Scientist: The target is a FeoA-like domain-containing protein of the ferrous iron transporter system in Bacillota, and the design is a 66-residue minibinder.

Target sequence: MDRKEITLDIAATQKEMTIIGVSGSQAQKTRMLQMGFTPGTRVRIIRRAPLADPLEIKVRGTRMVLRRDECRNIRVASAE

Starting design: QNPSDEEKLRLFKEFLDEVKPSYPRRGKGAERFVRIAEDTMRKAIKDPEVRDKAEDLLKRLKEALQ

The two are predicted to dock like this:
Amino acid sequence: MDRKEITLDIAATQKEMTIIGVSGSQAQKTRMLQMGFTPGTRVRIIRRAPLADPLEIKVRGTRMVLRRDECRNIRVASAE
Amino acid sequence: QNPSDEEKLRLFKEFLDEVKPSYPRRGKGAERFVRIAEDTMRKAIKDPEVRDKAEDLLKRLKEALQ
Repeated sequence: MDRKEITLDIAATQKEMTIIGVSGSQAQKTRMLQMGFTPGTRVRIIRRAPLADPLEIKVRGTRMVLRRDECRNIRVASAE
Repeated sequence: QNPSDEEKLRLFKEFLDEVKPSYPRRGKGAERFVRIAEDTMRKAIKDPEVRDKAEDLLKRLKEALQ
């Protein structure tokens, strides 16, 4: 927790992060894991929308958008 | 300092134009993108005149990605 772990919604843009885990309800966790947000996977934010939602992210070579509250449930740490 | 509804529309349009080229047509990513864009604009835009413009923008987005 205290060793550079943050949630994806506050991560810096263009900074590669490593997923530590996913939180939230079991349904929310299952959905995020199915989308490829598994522990050990690299992820980064490409850009943020001006109205808080959505965030465009890159994971497993694929770009997708997530809602800010979904990103808040993805725990990440710096890849370095 | 909250932007006016017109400023919100302009800023969000710029964001949509930047993101849209990254999505293949008719994919699940495109469907998710459109759904989130719809939700965001409909929650943020209240002025009826600006809302009409926002709905036109969303319609064009859906057509571009279908």

How does the binder sit?

Colleague: Every structure here is a computed model, and every binding outcome a prediction drawn from it. The binder's first helix lays F12 and F15 against the target's strand and loop spanning R47 to P54, while its E18 pairs with target R47. Binder Y23, in a loop, reaches the target's M64 and V65. From the second helix, R32, F33 and I36 meet target V65, and D39 pairs with target R67.

Scientist: What happens with F15H and E18Q, both in the first helix?

Colleague: Predicted affinity decreases. F15 covers the target's R47 to P50 and P54, and E18 forms a salt bridge with R47. Histidine is smaller and more polar, and glutamine lacks the charge. The mutant has no reliable placement, and either substitution could be responsible.

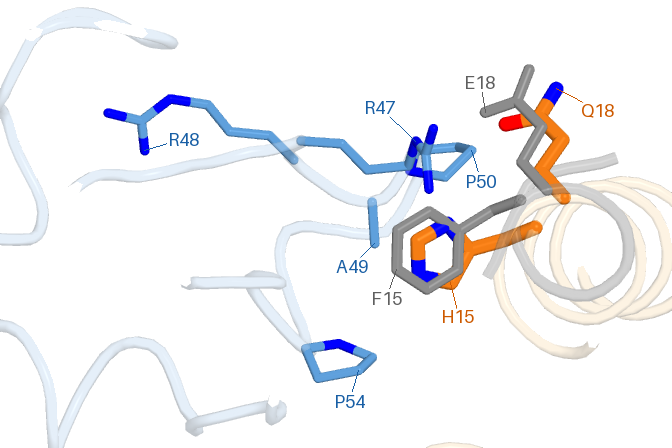
F15H and E18Q near target R47 to P50 and P54, with old side chains gray, new ones orange and target residues blue. Each close-up shows one of several predicted models, with close polar atoms joined by dashes; the text goes by what most predictions agree on, which may be fewer bonds.

Scientist: And S22A with R32E?

Colleague: The modelled interface deteriorates, leaving no dependable pose. S22, in the first helix, touches target R63. R32 touches target M35, hydrogen-bonds to the V65 backbone and pairs with E70. A glutamate there might repel E70, though the two substitutions aren't separated.

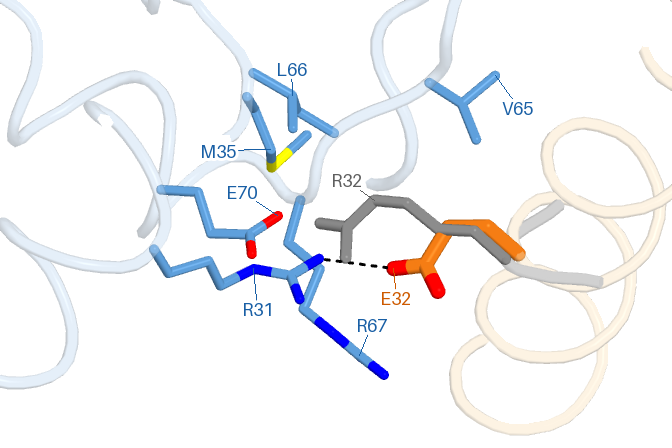
R32E beside target M35, V65, R67 and E70.

Scientist: What about Q1N and I36A?

Colleague: Predicted affinity increases, making this mutant the running best. Neither terminal residue holds a steady contact. I36 lies against target P54, V65 and R67, whereas alanine keeps only P54. The pose shifts: binder F33 gains target R47 to A49, while L11, F12 and F15 lose some contacts. A smaller residue may let the helix settle differently, but I36A isn't tested alone.

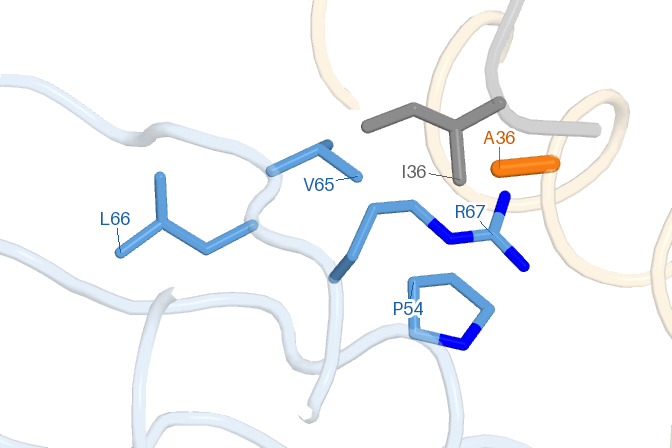
I36A with target P54, V65 and R67.

Scientist: How does L11G fare on that background?

Colleague: Predicted affinity decreases, and the binder's position becomes uncertain. L11, in the first helix, only grazes target P50 here, so contacts explain little. Glycine can loosen a helix, which might matter in this particular pose.

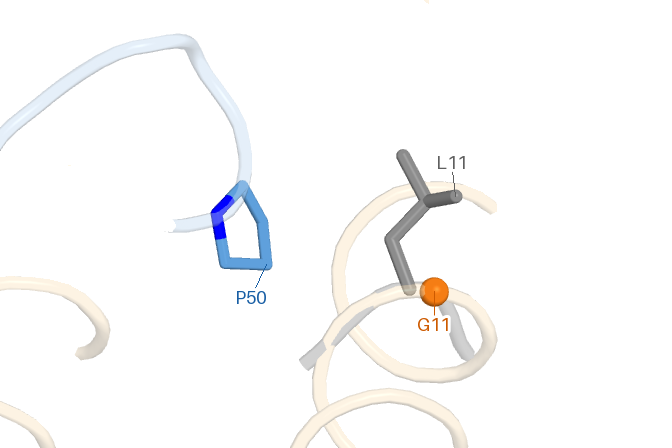
L11G near target P50, with the mutant overlaid on the earlier pose.

Scientist: What does F33L do in the second helix?

Colleague: The modelled interface improves, and leucine is carried forward. F33 spreads across the target's R47 to A49, P54 to E56 and V65, while leucine touches just V65. The pose moves again. Binder T40 loses a hydrogen bond to target R67, but L11 regains P50, and F12 reaches A49 and P54. I infer that the bulky ring keeps the first helix from seating well.

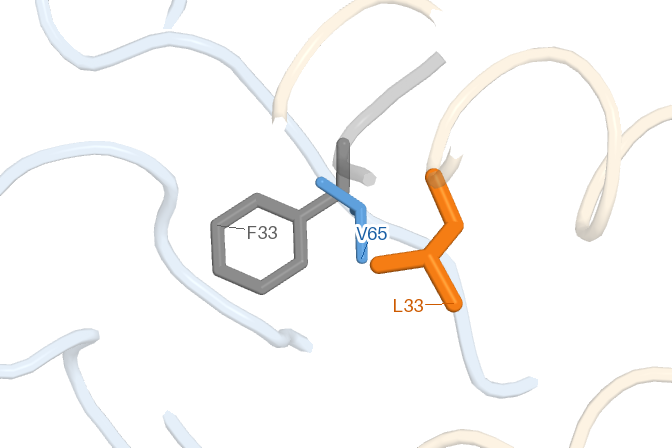
F33L beside target V65, with the old binder overlaid on the new pose.

Scientist: Take E18A, G29N and T40A together.

Colleague: Predicted affinity increases, and all three join the running best. A18 still touches target R47, without the salt bridge. In the second helix, N29 hydrogen-bonds to the target's R63 backbone, where glycine has no steady contact. A40 stays against target D53 but gives up threonine's backbone hydrogen bond and L51 contact. Binder Y23 also gains a bond to the target's M64 backbone, while K8 and F12 lose some packing. The new bonds may outweigh the losses, but no substitution earns individual credit.

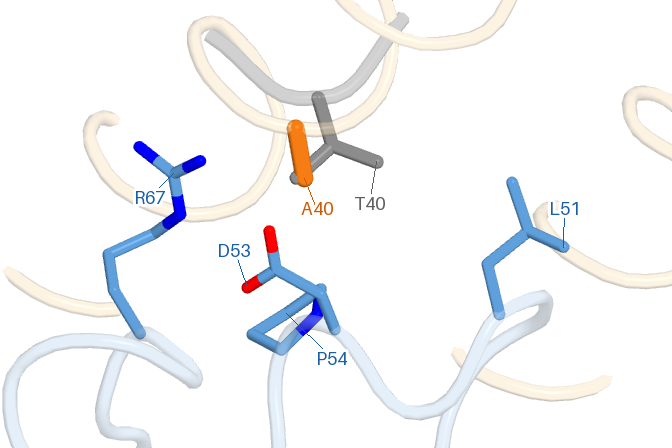
T40A among target L51, D53, P54 and R67.

Scientist: What comes of F12Y?

Colleague: The modelled interface improves, so tyrosine stays. It keeps phenylalanine's contacts with target A49 and P50, and adds a hydrogen bond to the D53 backbone. With nothing else substituted, the hydroxyl is the likely reason: it finds a polar partner without disturbing the ring's packing.

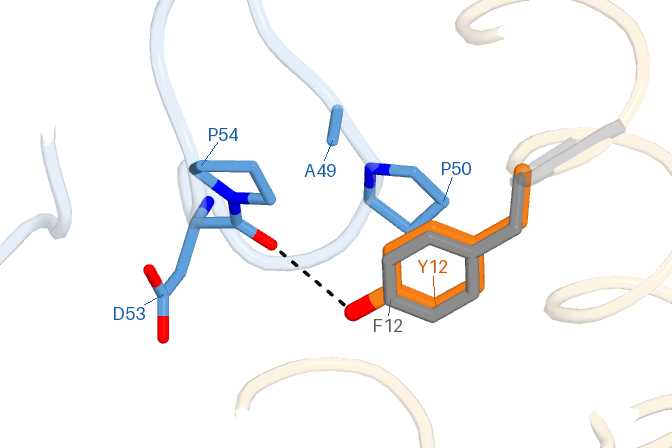
F12Y with target A49, P50, D53 and P54.

Scientist: And L11G paired with L58I?

Colleague: Predicted affinity increases, and this becomes the running best. L11 now rests on target P50, which glycine only brushes. Position 58, in the third helix, has no steady target contact either way. Binder F15 gains target E56, while D39 loses its salt bridge to R67. These contacts don't clearly explain the gain. Since L11G alone fares worse in the earlier design, its effect may depend on the pose or on L58I.

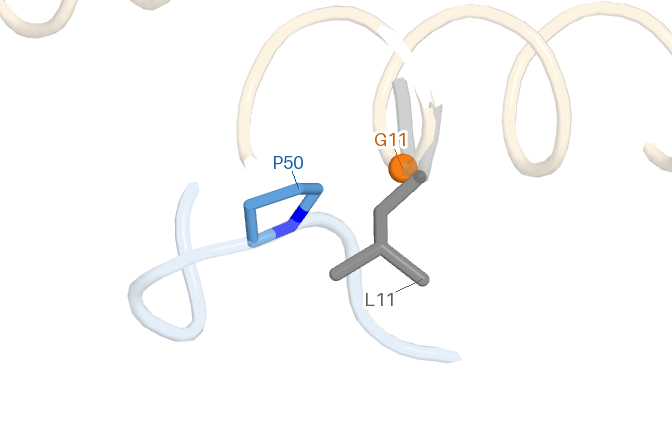
L11G next to target P50.

Scientist: What about P3I, K8Y and Y12D?

Colleague: Predicted affinity decreases sharply, with no trustworthy pose. P3, in the opening loop, and K8, in the first helix, both touch target L51. Aspartate removes Y12's ring and puts a negative charge near target D53. That is a plausible cause, though the other substitutions may contribute.

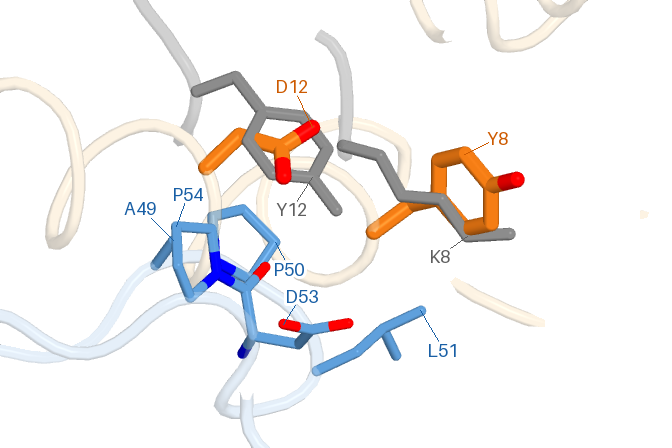
Y12D and K8Y near target A49, P50, L51 and D53, with the mutant overlaid on the earlier pose.

Scientist: How about Y12W with L33V?

Colleague: The modelled interface deteriorates greatly. Yet W12 keeps target A49, P50 and the D53 backbone bond, and V33 still touches V65. Binder V19 loses target R47, while D39 recovers its salt bridge. So little change doesn't account for the drop. The larger ring or the shorter, branched valine may simply fit less well.

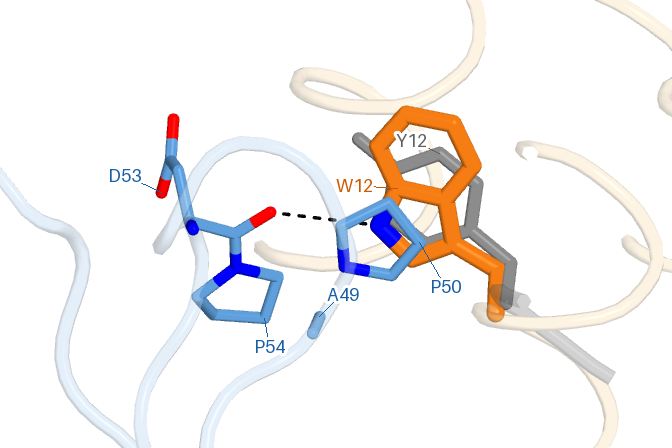
Y12W against target A49, P50, D53 and P54.

Scientist: What does R32L do alone?

Colleague: Predicted affinity is about unchanged, and the running best keeps arginine. Leucine gives up the bond to the target's V65 backbone and the E70 salt bridge, only skimming R31, M35 and V65. Meanwhile binder F15 gains target V65, and A40 gains R67. Either these compensate, or arginine's polar contacts add little overall.

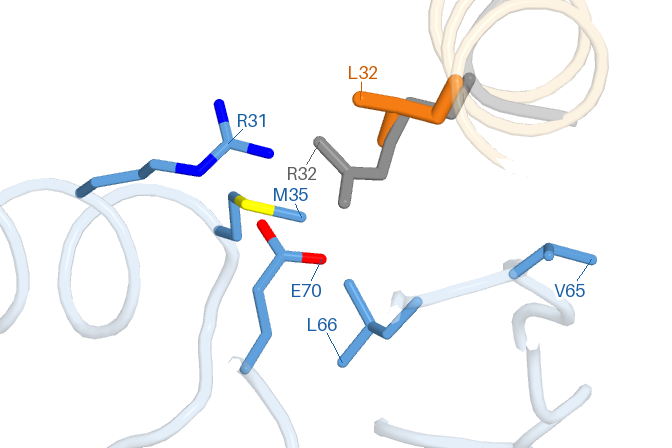
R32L near target R31, M35, V65 and E70.

Scientist: And N29W?

Colleague: Here predicted affinity decreases. Tryptophan trades the hydrogen bond to the target's R63 backbone for contact with M35 and M64. Binder Y23 also stops resting against target E56, though D39 regains R67. An exposed backbone group seems better served by a small polar partner than by nonpolar bulk.

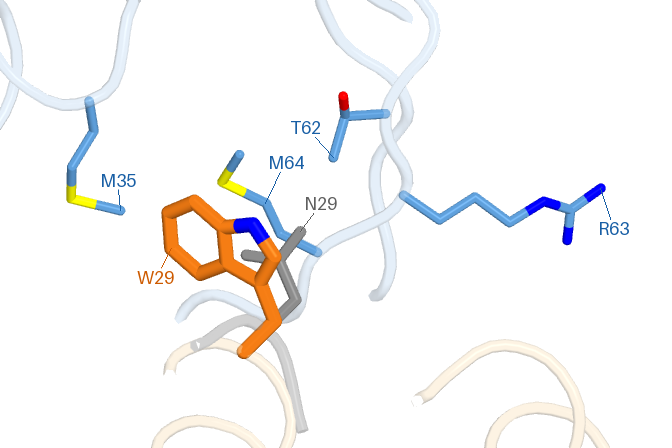
N29W beside target M35, T62, R63 and M64.

Scientist: What happens with A36T, A40V and A44L along the second helix?

Colleague: The modelled interface deteriorates. T36 adds target V65 to P54 and R67, V40 swaps D53 for R67, and position 44 remains at the fringe of L51. Despite gains elsewhere, including D39's salt bridge, binder Y12 loses target P50 and its D53 backbone bond. The combined bulk may displace that tyrosine.

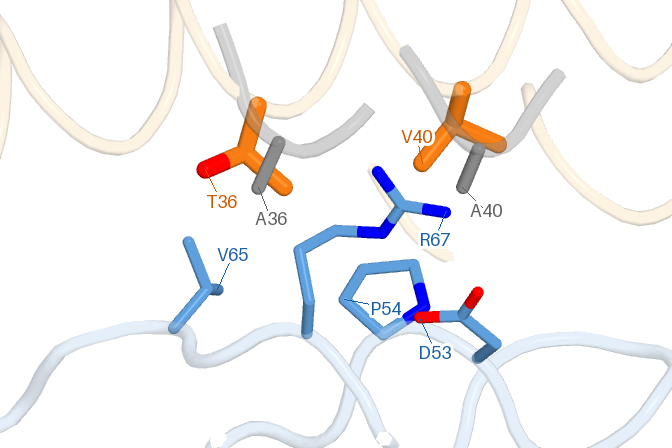
A36T and A40V with target D53, P54, V65 and R67.

Scientist: Consider F15M and N29Q.

Colleague: Predicted affinity decreases steeply, and no convincing pose emerges. F15 covers target R47 to A49, P54 and E56, a broad patch that flexible methionine may fill poorly. Glutamine's extra length could also spoil the bond to the target's R63 backbone. Their effects can't be separated here.

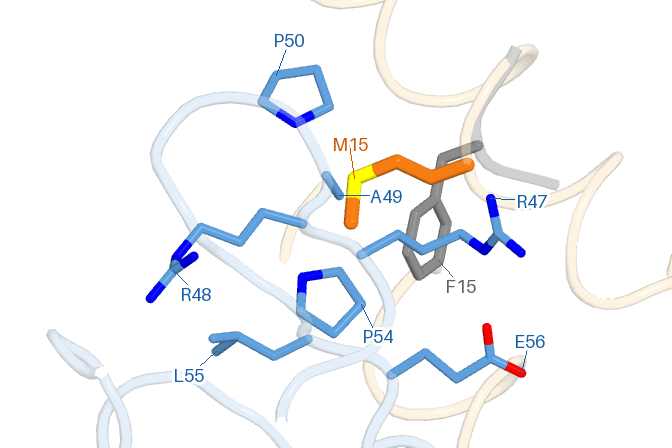
F15M near target R47 to A49, P54 and E56, with the mutant overlaid on the earlier pose.

Scientist: What about A36M by itself?

Colleague: There is a large decrease in predicted affinity. Alanine sits against target P54 and R67, while methionine leaves P54 for V65, L66 and R67. Binder F15, V19 and Y23 gain contacts with target V65, but Y12 loses its bond to D53, Y23 its bond to E56, and V19 its contact with R47. A long side chain here appears to push the rest of the interface out of alignment.

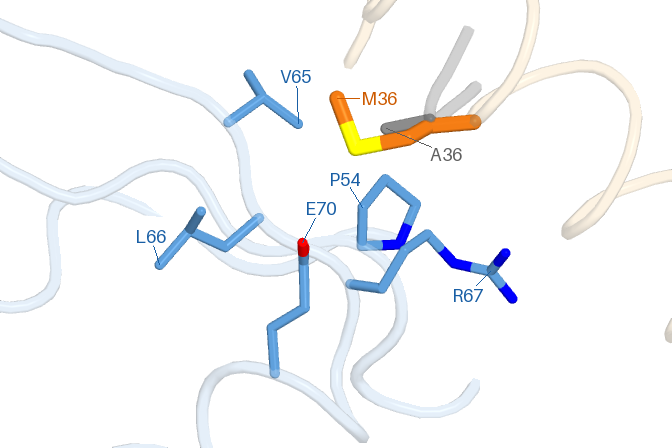
A36M among target P54, V65, L66 and R67.

Scientist: And F15M with A37Q?

Colleague: The modelled interface deteriorates severely, with no settled placement. The F15 ring is removed, and glutamine enlarges a second-helix position that lightly touches target P54. Both mutants carrying F15M do badly, which points toward the ring, although crowding at 37 is also possible.

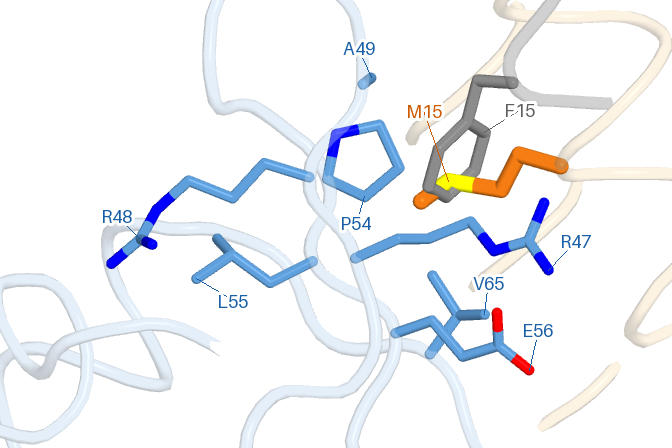
F15M beside target R47 to A49, P54 and E56.

Scientist: How do Y12I, V19Y and S22E fare in the first helix?

Colleague: Predicted affinity decreases greatly, and the pose is unresolved. Isoleucine can't supply Y12's bond to the target's D53 backbone. Tyrosine may crowd the spot where V19 meets target R47 and E56, and glutamate adds charge where S22 grazes R63. Any of them could contribute.

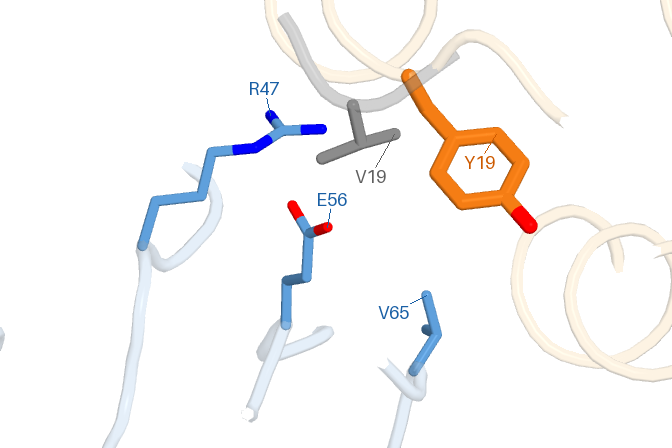
V19Y with target R47, E56 and V65.

Scientist: What about G11Y and A40Y?

Colleague: The modelled interface deteriorates sharply, and the binder can't be placed with confidence. G11 lies at the edge of target P50, and A40 sits against D53. Large rings at these small positions may obstruct close approach, though which one matters is unclear.

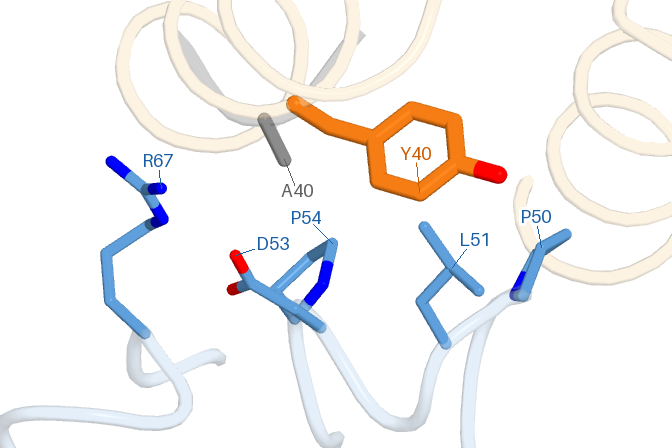
A40Y near target L51, D53, P54 and R67, with the mutant overlaid on the earlier pose.

Scientist: And Y12F, F15W and A64E?

Colleague: Predicted affinity decreases. F12 keeps target A49 and P50 but loses the D53 backbone bond. W15 retains most of phenylalanine's patch, exchanging target E56 for V65, and binder A40 gains P54. Position 64, in the third helix, makes no steady contact. The missing hydroxyl fits the earlier F12Y result, so tryptophan can't be blamed with certainty.

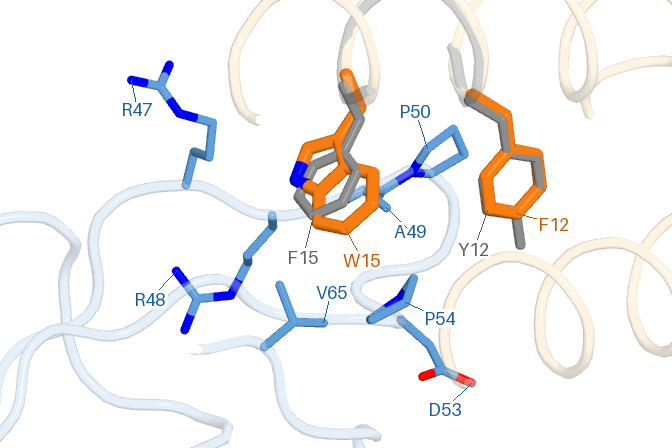
F15W and Y12F against target R47 to P50, D53, P54 and V65.

Scientist: Which design comes out best overall?

Colleague: The one reached with L11G and L58I, which also carries Q1N, F12Y, E18A, G29N, F33L, I36A and T40A. Its predicted affinity is far above the start's, and its interface is modelled with confidence.

Final design: NNPSDEEKLRGYKEFLDAVKPSYPRRGKNAERLVRAAEDAMRKAIKDPEVRDKAEDLIKRLKEALQ

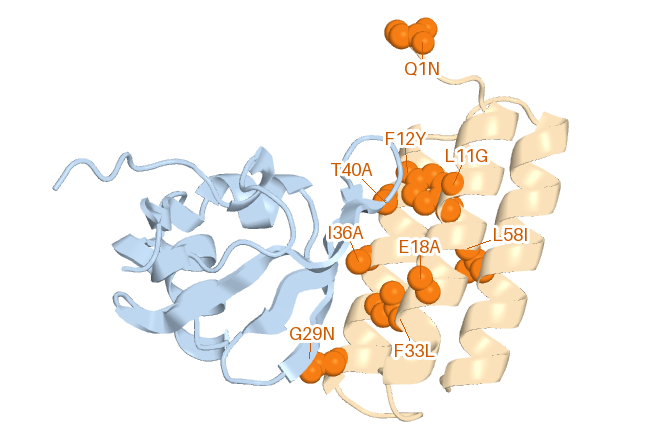
The final complex, with the target pale blue, the binder pale orange and side chains that differ from the start as orange spheres.

Scientist: So what does this target want from a binder?

Colleague: The predictions favor aromatic side chains on the first helix: tyrosine at 12, covering target A49 and P50 and bonding to the D53 backbone, and phenylalanine at 15, spanning R47 to A49, P54 and E56. Binder V19 and Y23 extend that face across target E56 toward M64. On the second helix, they favor asparagine at 29 for the target's R63 backbone, leucine at 33 against V65, and alanine at 36 and 40, close to P54 and D53.

Salt bridges look less important. Those from binder positions 18 and 39 disappear in improved designs, and 32 tolerates leucine. The predictions argue against bulk at 29 or 36, phenylalanine at 33 and losing the hydroxyl at 12. Less directly, they warn against replacing F15, enlarging A40 or putting an acid at 32. Extra contacts from one side chain seem a poor trade when they cost the backbone hydrogen bonds made by Y12 or N29.